# Fitting a nanobody to a Nocardia DUF7264 domain

A surface that mixes charged and hydrophobic groups poses a chemical problem: a binder must cover the nonpolar patches without stranding the polar groups it shields from water. The target here, a DUF7264 domain-containing protein from an unclassified Nocardia, presents such a surface, with aspartates, threonines and a lysine lying among tyrosines and small hydrophobic residues on its strands and loops.

Target sequence, possibly a single domain of the protein: MTIGNVPIHDRLILVAGQDLLHEIRLPADSRLEVGTAVKLVIYDRTEATQLATWPASVDTDRVRWTVTSEQTDQITSPGARFRIYVDYPDDTTQCWYAGPVYRYH

Starting nanobody: EVQLVESGGGLVQPGGSLRLSCAASGSISSADNTAWYRQAPGKGRELVAGIRWTGDIRYADSVKGRFTISRDNAKNTLYLQMNSLRPEDTAVYYCAFLVGGFRSPNLLSYWGQGTLVTVSS

Backbone model:
């Protein structure tokens, strides 16, 4: 038994000149409540400074990002990290994903 | 580096009005949640009004219809128009720029120093 909602640890991969197109689908029985908002936040290495925030499109069964390479190429800080935050309609927040940003050459 | 500076507090009679301003300096994403909180002596900090990064607005029930929150993104300034002030509105008012929702105010958030509002005859 785990107490607390631990985010999934994963990597966010950015490639110079490539748009970020990503989708998270919920399990078949799960739905996002209307009014749920989702964002991907980029932080510096210490997670003390917010470098960028990219909103997702939110549907009942999935969230999607379309982030242009113009936006993603601006992430140049060594050791950048990301988190995906979900703001629920009751004003609570959950972190779904957290991890390093990996700049693939 | 981000600094938040509140202004506009003061002493006002019941039924009066005040407008609070919160000027942000430094780099702040316009996609963040922004809010006014208040803390009366001996009480916990409570949400007064907030604007989600989506543009959705929240008010505490005790201020609904009397207070109006607004934001000027061009000036990075958050406002709180307070009308029909009551003695129970007496508190230190804080502006905040939040990573999380308004019930999660301590998650990588920026806070001002506070501005005192006193409503007294």
């Amino acid at each position: 038994m785990t107490i607390g909602n631990v985010p999934i640890h994963d990597r966010l991969i950015l490639v110079a000149g490539q748009d970020l197109l990503h989708e998270i689908r919920l399990p078949a029985d799960s739905r996002l409540e209307v009014g749920t908002a989702v964002k991907l936040v980029i932080y510096d290495r210490t997670e003390a400074t917010q470098l960028a925030t990219w909103p997702a499109s939110v549907d009942t069964d999935r969230v999607r990002w379309t982030v242009t390479s113009e936006q993603t190429d601006q992430i140049t800080s060594p050791g950048a990290r990301f988190r995906i935050y979900v703001d629920y309609p009751d004003d609570t927040t959950q972190c779904w994903y957290a991890g390093p940003v990996y700049r693939y050459h | 580096e981000v600094q938040l500076v509140e202004s506009g507090g003061g002493l006002v009679q019941p039924g009066g009005s005040l407008r609070l301003s919160c000027a942000a300096s430094g780099s702040i994403s316009s996609a963040d949640n922004t809010a006014w909180y208040r803390q009366a002596p001996g009480k916990g900090r409570e949400l007064v009004a907030g604007i989600r990064w989506t543009g959705d607005i929240r008010y505490a029930d005790s201020v609904k219809g009397r207070f109006t929150i607004s934001r000027d993104n061009a000036k990075n300034t958050l406002y709180l128009q307070m009308n029909s002030l009551r003695p129970e509105d007496t508190a230190v008012y804080y502006c905040a720029f939040l990573v999380g929702g308004f019930r999660s105010p301590n998650l990588l958030s920026y806070w001002g120093q506070g501005t005192l509002v006193t409503v007294s005859s």

Residues are numbered sequentially along each chain, without an antibody numbering scheme. All structures and binding effects here come from computation, not experiment. Each step mutates the current lead, the best design so far, and is compared with it.

## Step 1: R103G

Removing the side chain of Arg103 in CDR3 is expected to hurt. The arginine lies against target Asp91, and their backbones share a hydrogen bond. The variant cannot be placed reliably on the target. Glycine could still make the backbone bond, so lost packing or a looser loop may be responsible.

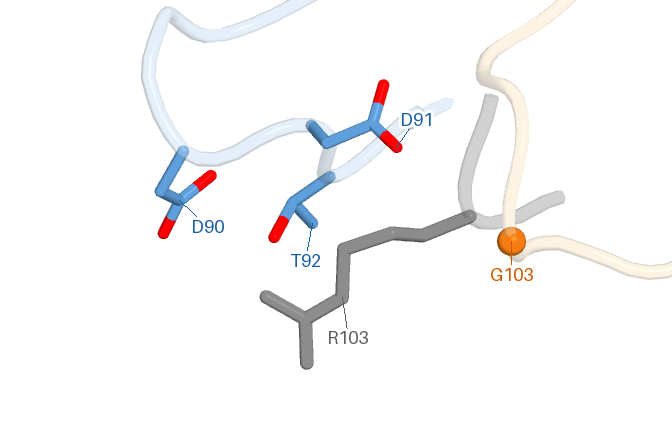
R103G near target Asp90, Asp91 and Thr92, with the old side chain gray, the new residue orange and the target's residues blue. Throughout, dashed lines are the polar contacts of just the one model drawn; the discussion ignores those that don't recur across predictions.

## Step 2: R58K

Lysine in place of Arg58 in CDR2 is expected to hurt. The arginine packs against target Asp91, forms a salt bridge with it and hydrogen-bonds to the backbone of target Pro89. The variant's position is uncertain. Lysine keeps the charge, but its single amino group may be unable to serve both partners.

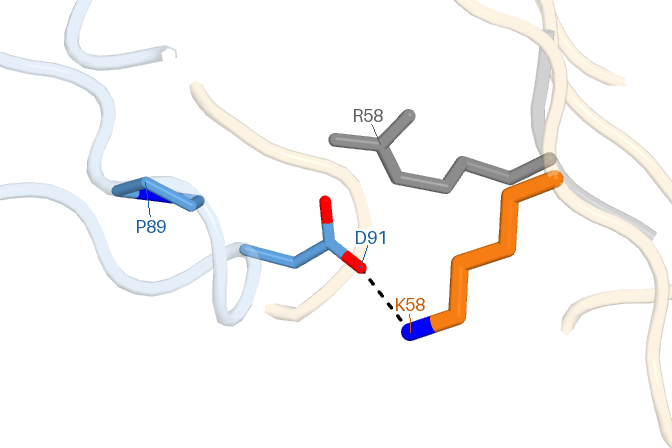
R58K beside target Pro89 and Asp91.

## Step 3: N106D

This CDR3 mutation is expected to make little difference, and it is not kept. Neither asparagine nor aspartate touches the target consistently. Elsewhere, binder Ala31 gains contacts with target Lys39 and Pro55, and binder Arg52 a salt bridge to target Asp87. Binder Trp53 loses its contacts with target Val38, Lys39 and Asp87, so the changes may cancel.

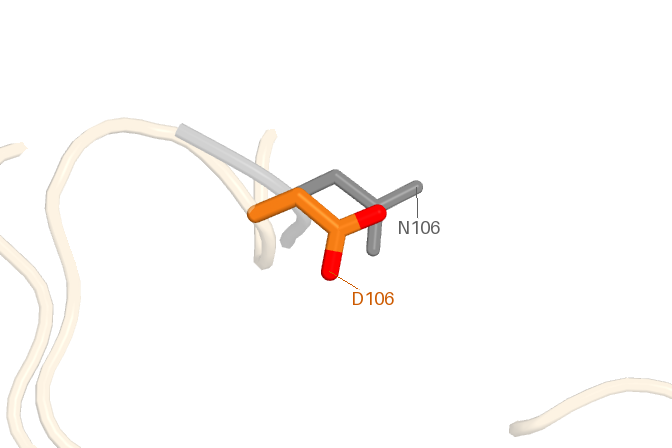
N106D, with no target residue near enough to draw.

## Step 4: R52H and L108G

Together, these mutations are expected to help, and the variant becomes the current lead. In CDR2, Arg52 hydrogen-bonds to the target backbone at Gly35 and Asp87, whereas His52 both hydrogen-bonds to Asp87 and packs against it. In CDR3, Gly108 gives up the leucine's contact with target Tyr43. Binder Arg58 also loses its bond to target Pro89. The compact imidazole may fit well beside the aspartate, but neither mutation can be credited alone.

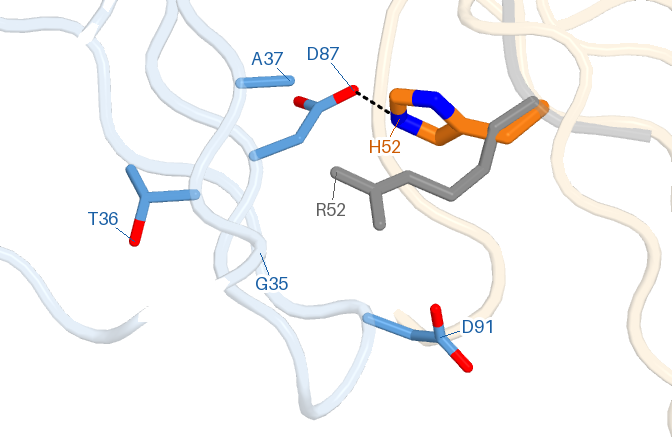
R52H with target Gly35, Thr36, Ala37, Asp87 and Asp91.

## Step 5: A31V and L107I

This pair is expected to hurt greatly. In the current lead, Ala31 of CDR1 rests on target Thr53, and Leu107 of CDR3 on target Tyr85 and Thr93. No dependable binding arrangement emerges for the variant. Both new residues branch at the beta carbon, which may crowd the backbone, although their effects cannot be separated.

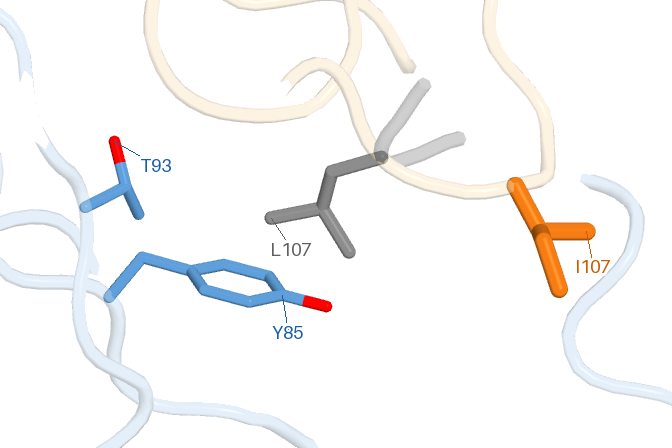
L107I near target Tyr85 and Thr93, with the variant laid onto the earlier design's pose.

## Step 6: D32G and G100K

These mutations are expected to hurt badly. Asp32 in CDR1 hydrogen-bonds to target Gln50, while Gly100 in CDR3 just grazes target Asp87 and Thr93. The variant's placement is unresolved. Lysine may lack room where glycine sits, or a new glycine may loosen CDR1.

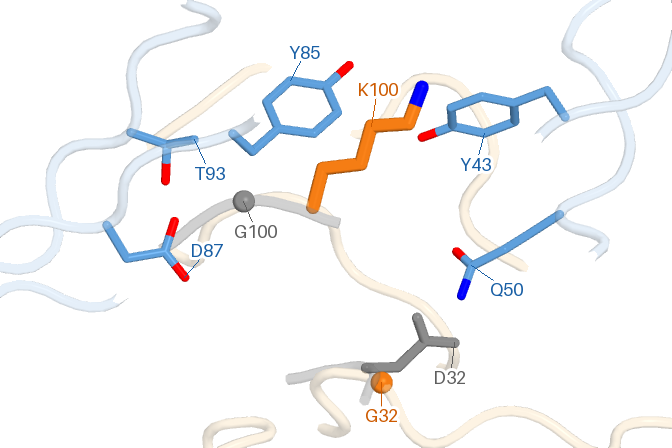
G100K and D32G with target Tyr43, Gln50, Tyr85, Asp87 and Thr93.

## Step 7: T54D and R103Y

The combination is expected to hurt severely. Thr54 in CDR2 only brushes target Ala37, but Arg103 now packs against target Asp91 and Thr92 and retains its backbone bond. The variant has no well-defined position. Adding a negative charge and removing a positive one plausibly works against this acidic site, though either mutation could dominate.

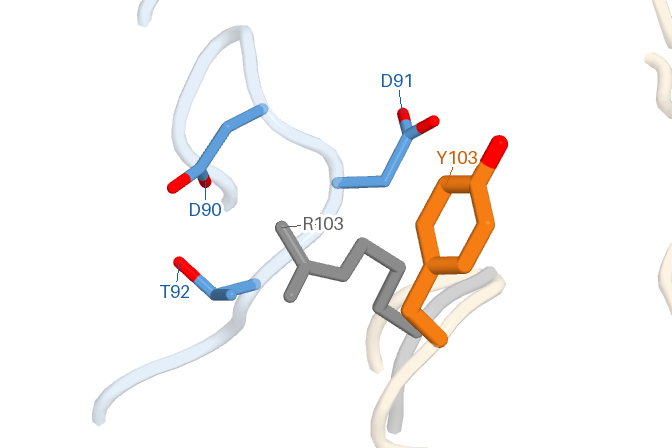
R103Y near target Asp90, Asp91 and Thr92, with the variant laid onto the earlier design's pose.

## Step 8: F102Y

Adding a hydroxyl to Phe102 in CDR3 is expected to hurt greatly. The phenylalanine lies against target Asp91, with a hydrogen bond joining their backbones. With tyrosine, the complex cannot be modelled with confidence. The hydroxyl might lack space or a polar partner, but the contacts do not explain so large an effect.

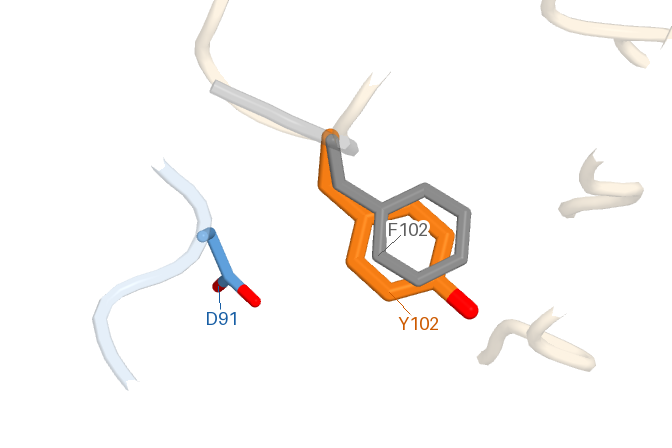
F102Y beside target Asp91.

## Step 9: R58Y

An aromatic ring at this CDR2 position is expected to hurt considerably. Arg58 still packs against target Asp91 and pairs with its charge, whereas the tyrosine variant finds no clear placement. A neutral phenol cannot form a salt bridge, which probably contributes to the loss.

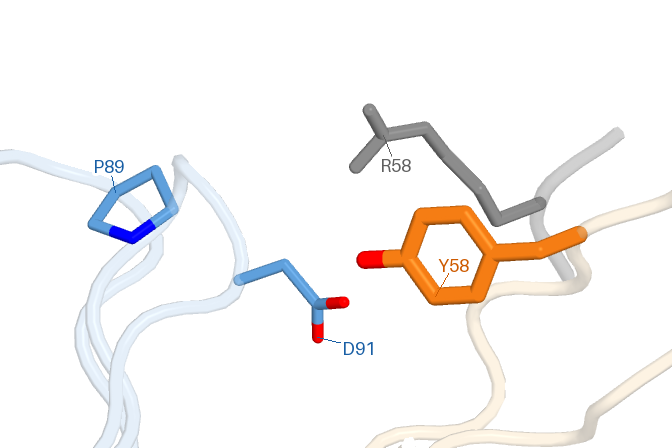
R58Y near target Pro89 and Asp91.

## Step 10: R58L and F102S

Changing these residues together is expected to hurt badly. Both originals contact target Asp91, and the variant's orientation is left uncertain. Leucine cannot pair with a carboxylate, and serine offers little of phenylalanine's packing surface. Either loss could matter.

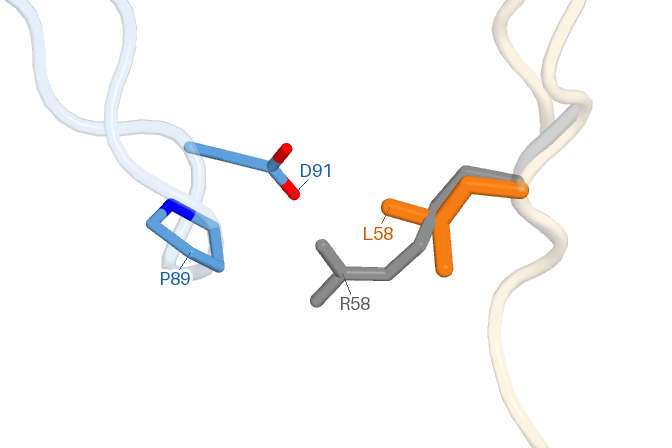
R58L near target Pro89 and Asp91, with the variant laid onto the earlier design's pose.

## Step 11: R58K

In the current lead, lysine is expected to be roughly neutral, and arginine stays. Lys58 reproduces both the packing and the salt bridge with target Asp91. Unlike in step 2, the arginine being replaced has no bond to target Pro89, so positive charge on a long side chain may now suffice. The same mutation can behave differently in different backgrounds.

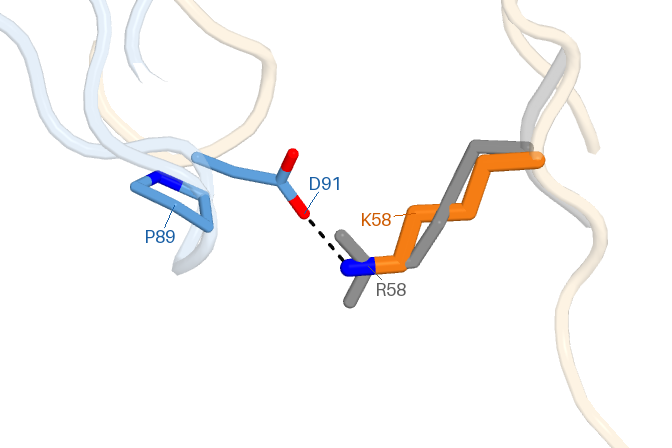
R58K with target Pro89 and Asp91.

## Step 12: S104R

Arginine at this CDR3 position is expected to hurt greatly. Ser104 hydrogen-bonds to the backbone of target Thr93, and the variant lacks a reliable binding geometry. A short hydroxyl side chain suits a close approach to backbone. Arginine is probably too long, however attractive its charge near an acidic loop.

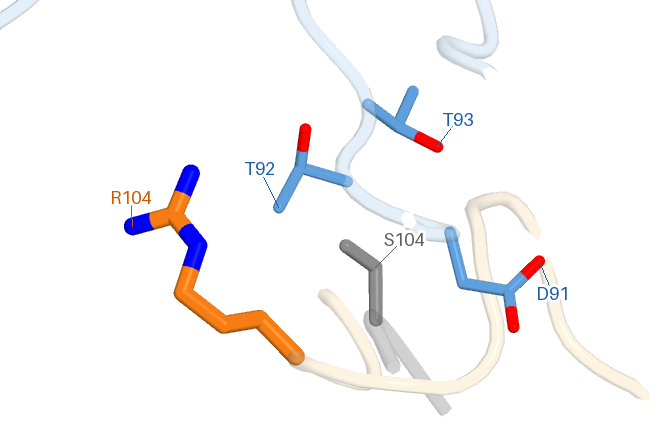
S104R near target Asp91, Thr92 and Thr93.

## Step 13: G101Y

Replacing Gly101 in CDR3 with tyrosine is expected to hurt. The glycine's backbone hydrogen-bonds to target Thr93, while the variant cannot be positioned with any certainty. A ring may hold the loop too far away or disfavor a conformation that glycine adopts easily.

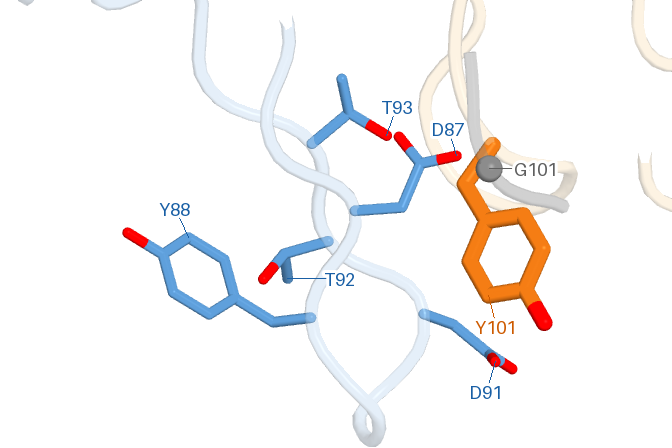
G101Y among target Asp87, Tyr88, Asp91, Thr92 and Thr93.

## Step 14: D32S

Serine at this CDR1 position is expected to help, and the variant becomes the current lead. The aspartate's hydrogen bond to target Gln50 disappears, and Ser32 makes no lasting contact. However, neighboring Ala31 gains a backbone hydrogen bond to target Lys39. The loop may settle better, or benefit from carrying less negative charge toward an acidic site.

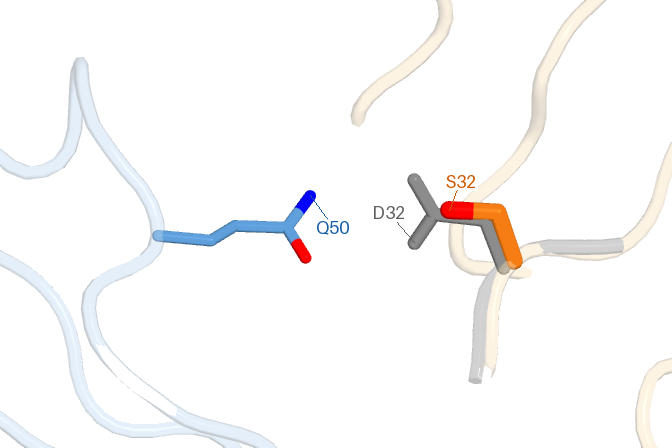
D32S near target Gln50.

## Step 15: L107I and G108L

These adjacent CDR3 mutations are expected to hurt. Ile107 keeps the leucine's contacts with target Tyr85 and Thr93. Leu108 restores packing against target Tyr43, where Gly108 only skims target Gln50. The contacts do not account for the decline. Isoleucine at 107 also appears in step 5, but it is never tested alone.

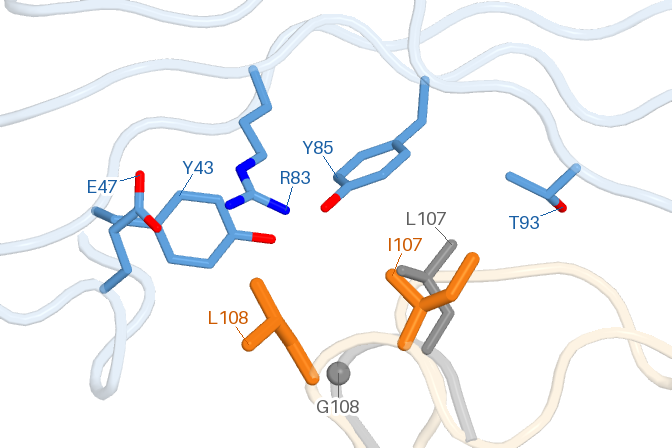
L107I and G108L with target Tyr43, Glu47, Arg83, Tyr85 and Thr93.

## Step 16: W53P

Proline in place of Trp53 in CDR2 is expected to hurt severely. The tryptophan covers target Ala37, Val38, Lys39 and Pro55 and hydrogen-bonds to target Asp87. Without it, no convincing complex emerges. Indole offers a broad nonpolar face and a hydrogen-bond donor, a good match for this mixed patch. Proline supplies neither and also constrains the backbone.

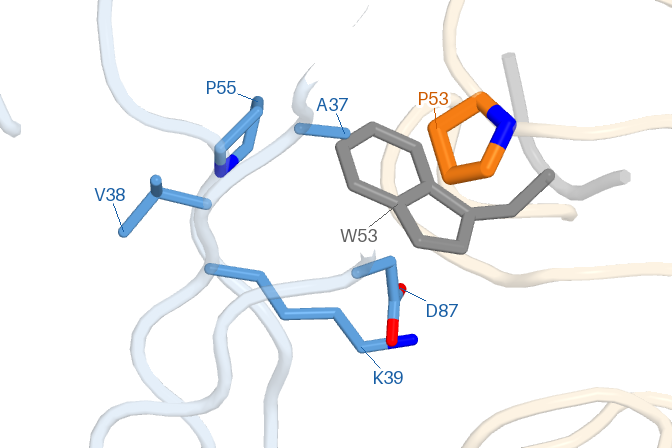
W53P with target Ala37, Val38, Lys39, Pro55 and Asp87.

## Step 17: G101R

Arginine at position 101 is expected to hurt greatly. The backbone bond from Gly101 to target Thr93 gives way to an uncertain placement of the nanobody. Since tyrosine is also unfavorable here, bulk or backbone geometry seems to matter more than any attraction to nearby target aspartates.

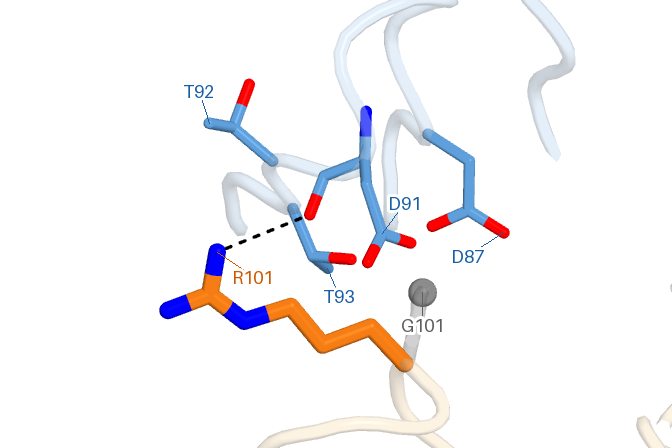
G101R near target Asp87, Asp91, Thr92 and Thr93.

## Step 18: A31L

Enlarging Ala31 in CDR1 to leucine is expected to help, and the mutation is kept. Leu31 preserves the backbone hydrogen bond to target Lys39 and the packing on target Thr53, and also reaches target Pro55. The added hydrophobic contact probably explains the gain. Leucine extends farther than the valine of step 5 and branches farther from the backbone, though that step also changes another residue.

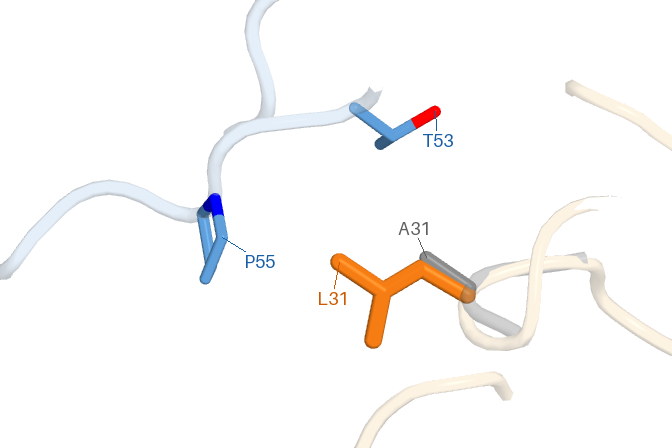
A31L beside target Thr53 and Pro55.

## The resulting design

The best design overall carries A31L, D32S, R52H and L108G. It is predicted to bind far better than the starting nanobody, with moderate confidence in the modelled interface.

Final sequence: EVQLVESGGGLVQPGGSLRLSCAASGSISSLSNTAWYRQAPGKGRELVAGIHWTGDIRYADSVKGRFTISRDNAKNTLYLQMNSLRPEDTAVYYCAFLVGGFRSPNLGSYWGQGTLVTVSS

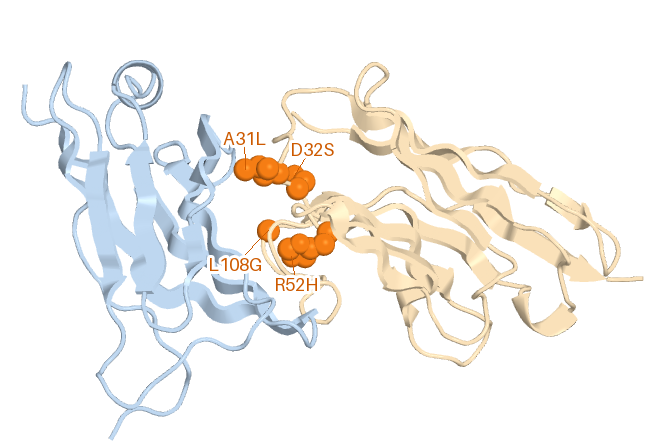
The final complex, with the target pale blue, the binder pale orange and the side chains that differ from the start as orange spheres.

## What this target wants from a binder

The predictions favor hydrophobic cover beside well-placed polar groups. Binder Trp53 and Leu31 cover the target strands around Lys39 and Pro55, while binder Val99 and Leu107 lie against target Tyr85. Target Asp87 takes hydrogen bonds from binder Asn33, His52 and Trp53.

At target Asp91, the predictions favor a long, positive side chain at binder position 58, with lysine matching arginine only in the later background. Binder Phe102 and Arg103 add packing and backbone hydrogen bonds there. Near target Thr93, small binder residues are preferred: glycine at 101 and serine at 104. Serine is also favored over aspartate at binder position 32, despite making no steady contact.

The binder changes to avoid, by these predictions, are bulky residues at 101 or 104, loss of the positive charge at 58, proline at 53, tyrosine at 102 and glycine at 103. Positive charge appears useful on this acidic surface only where the side chain also fits.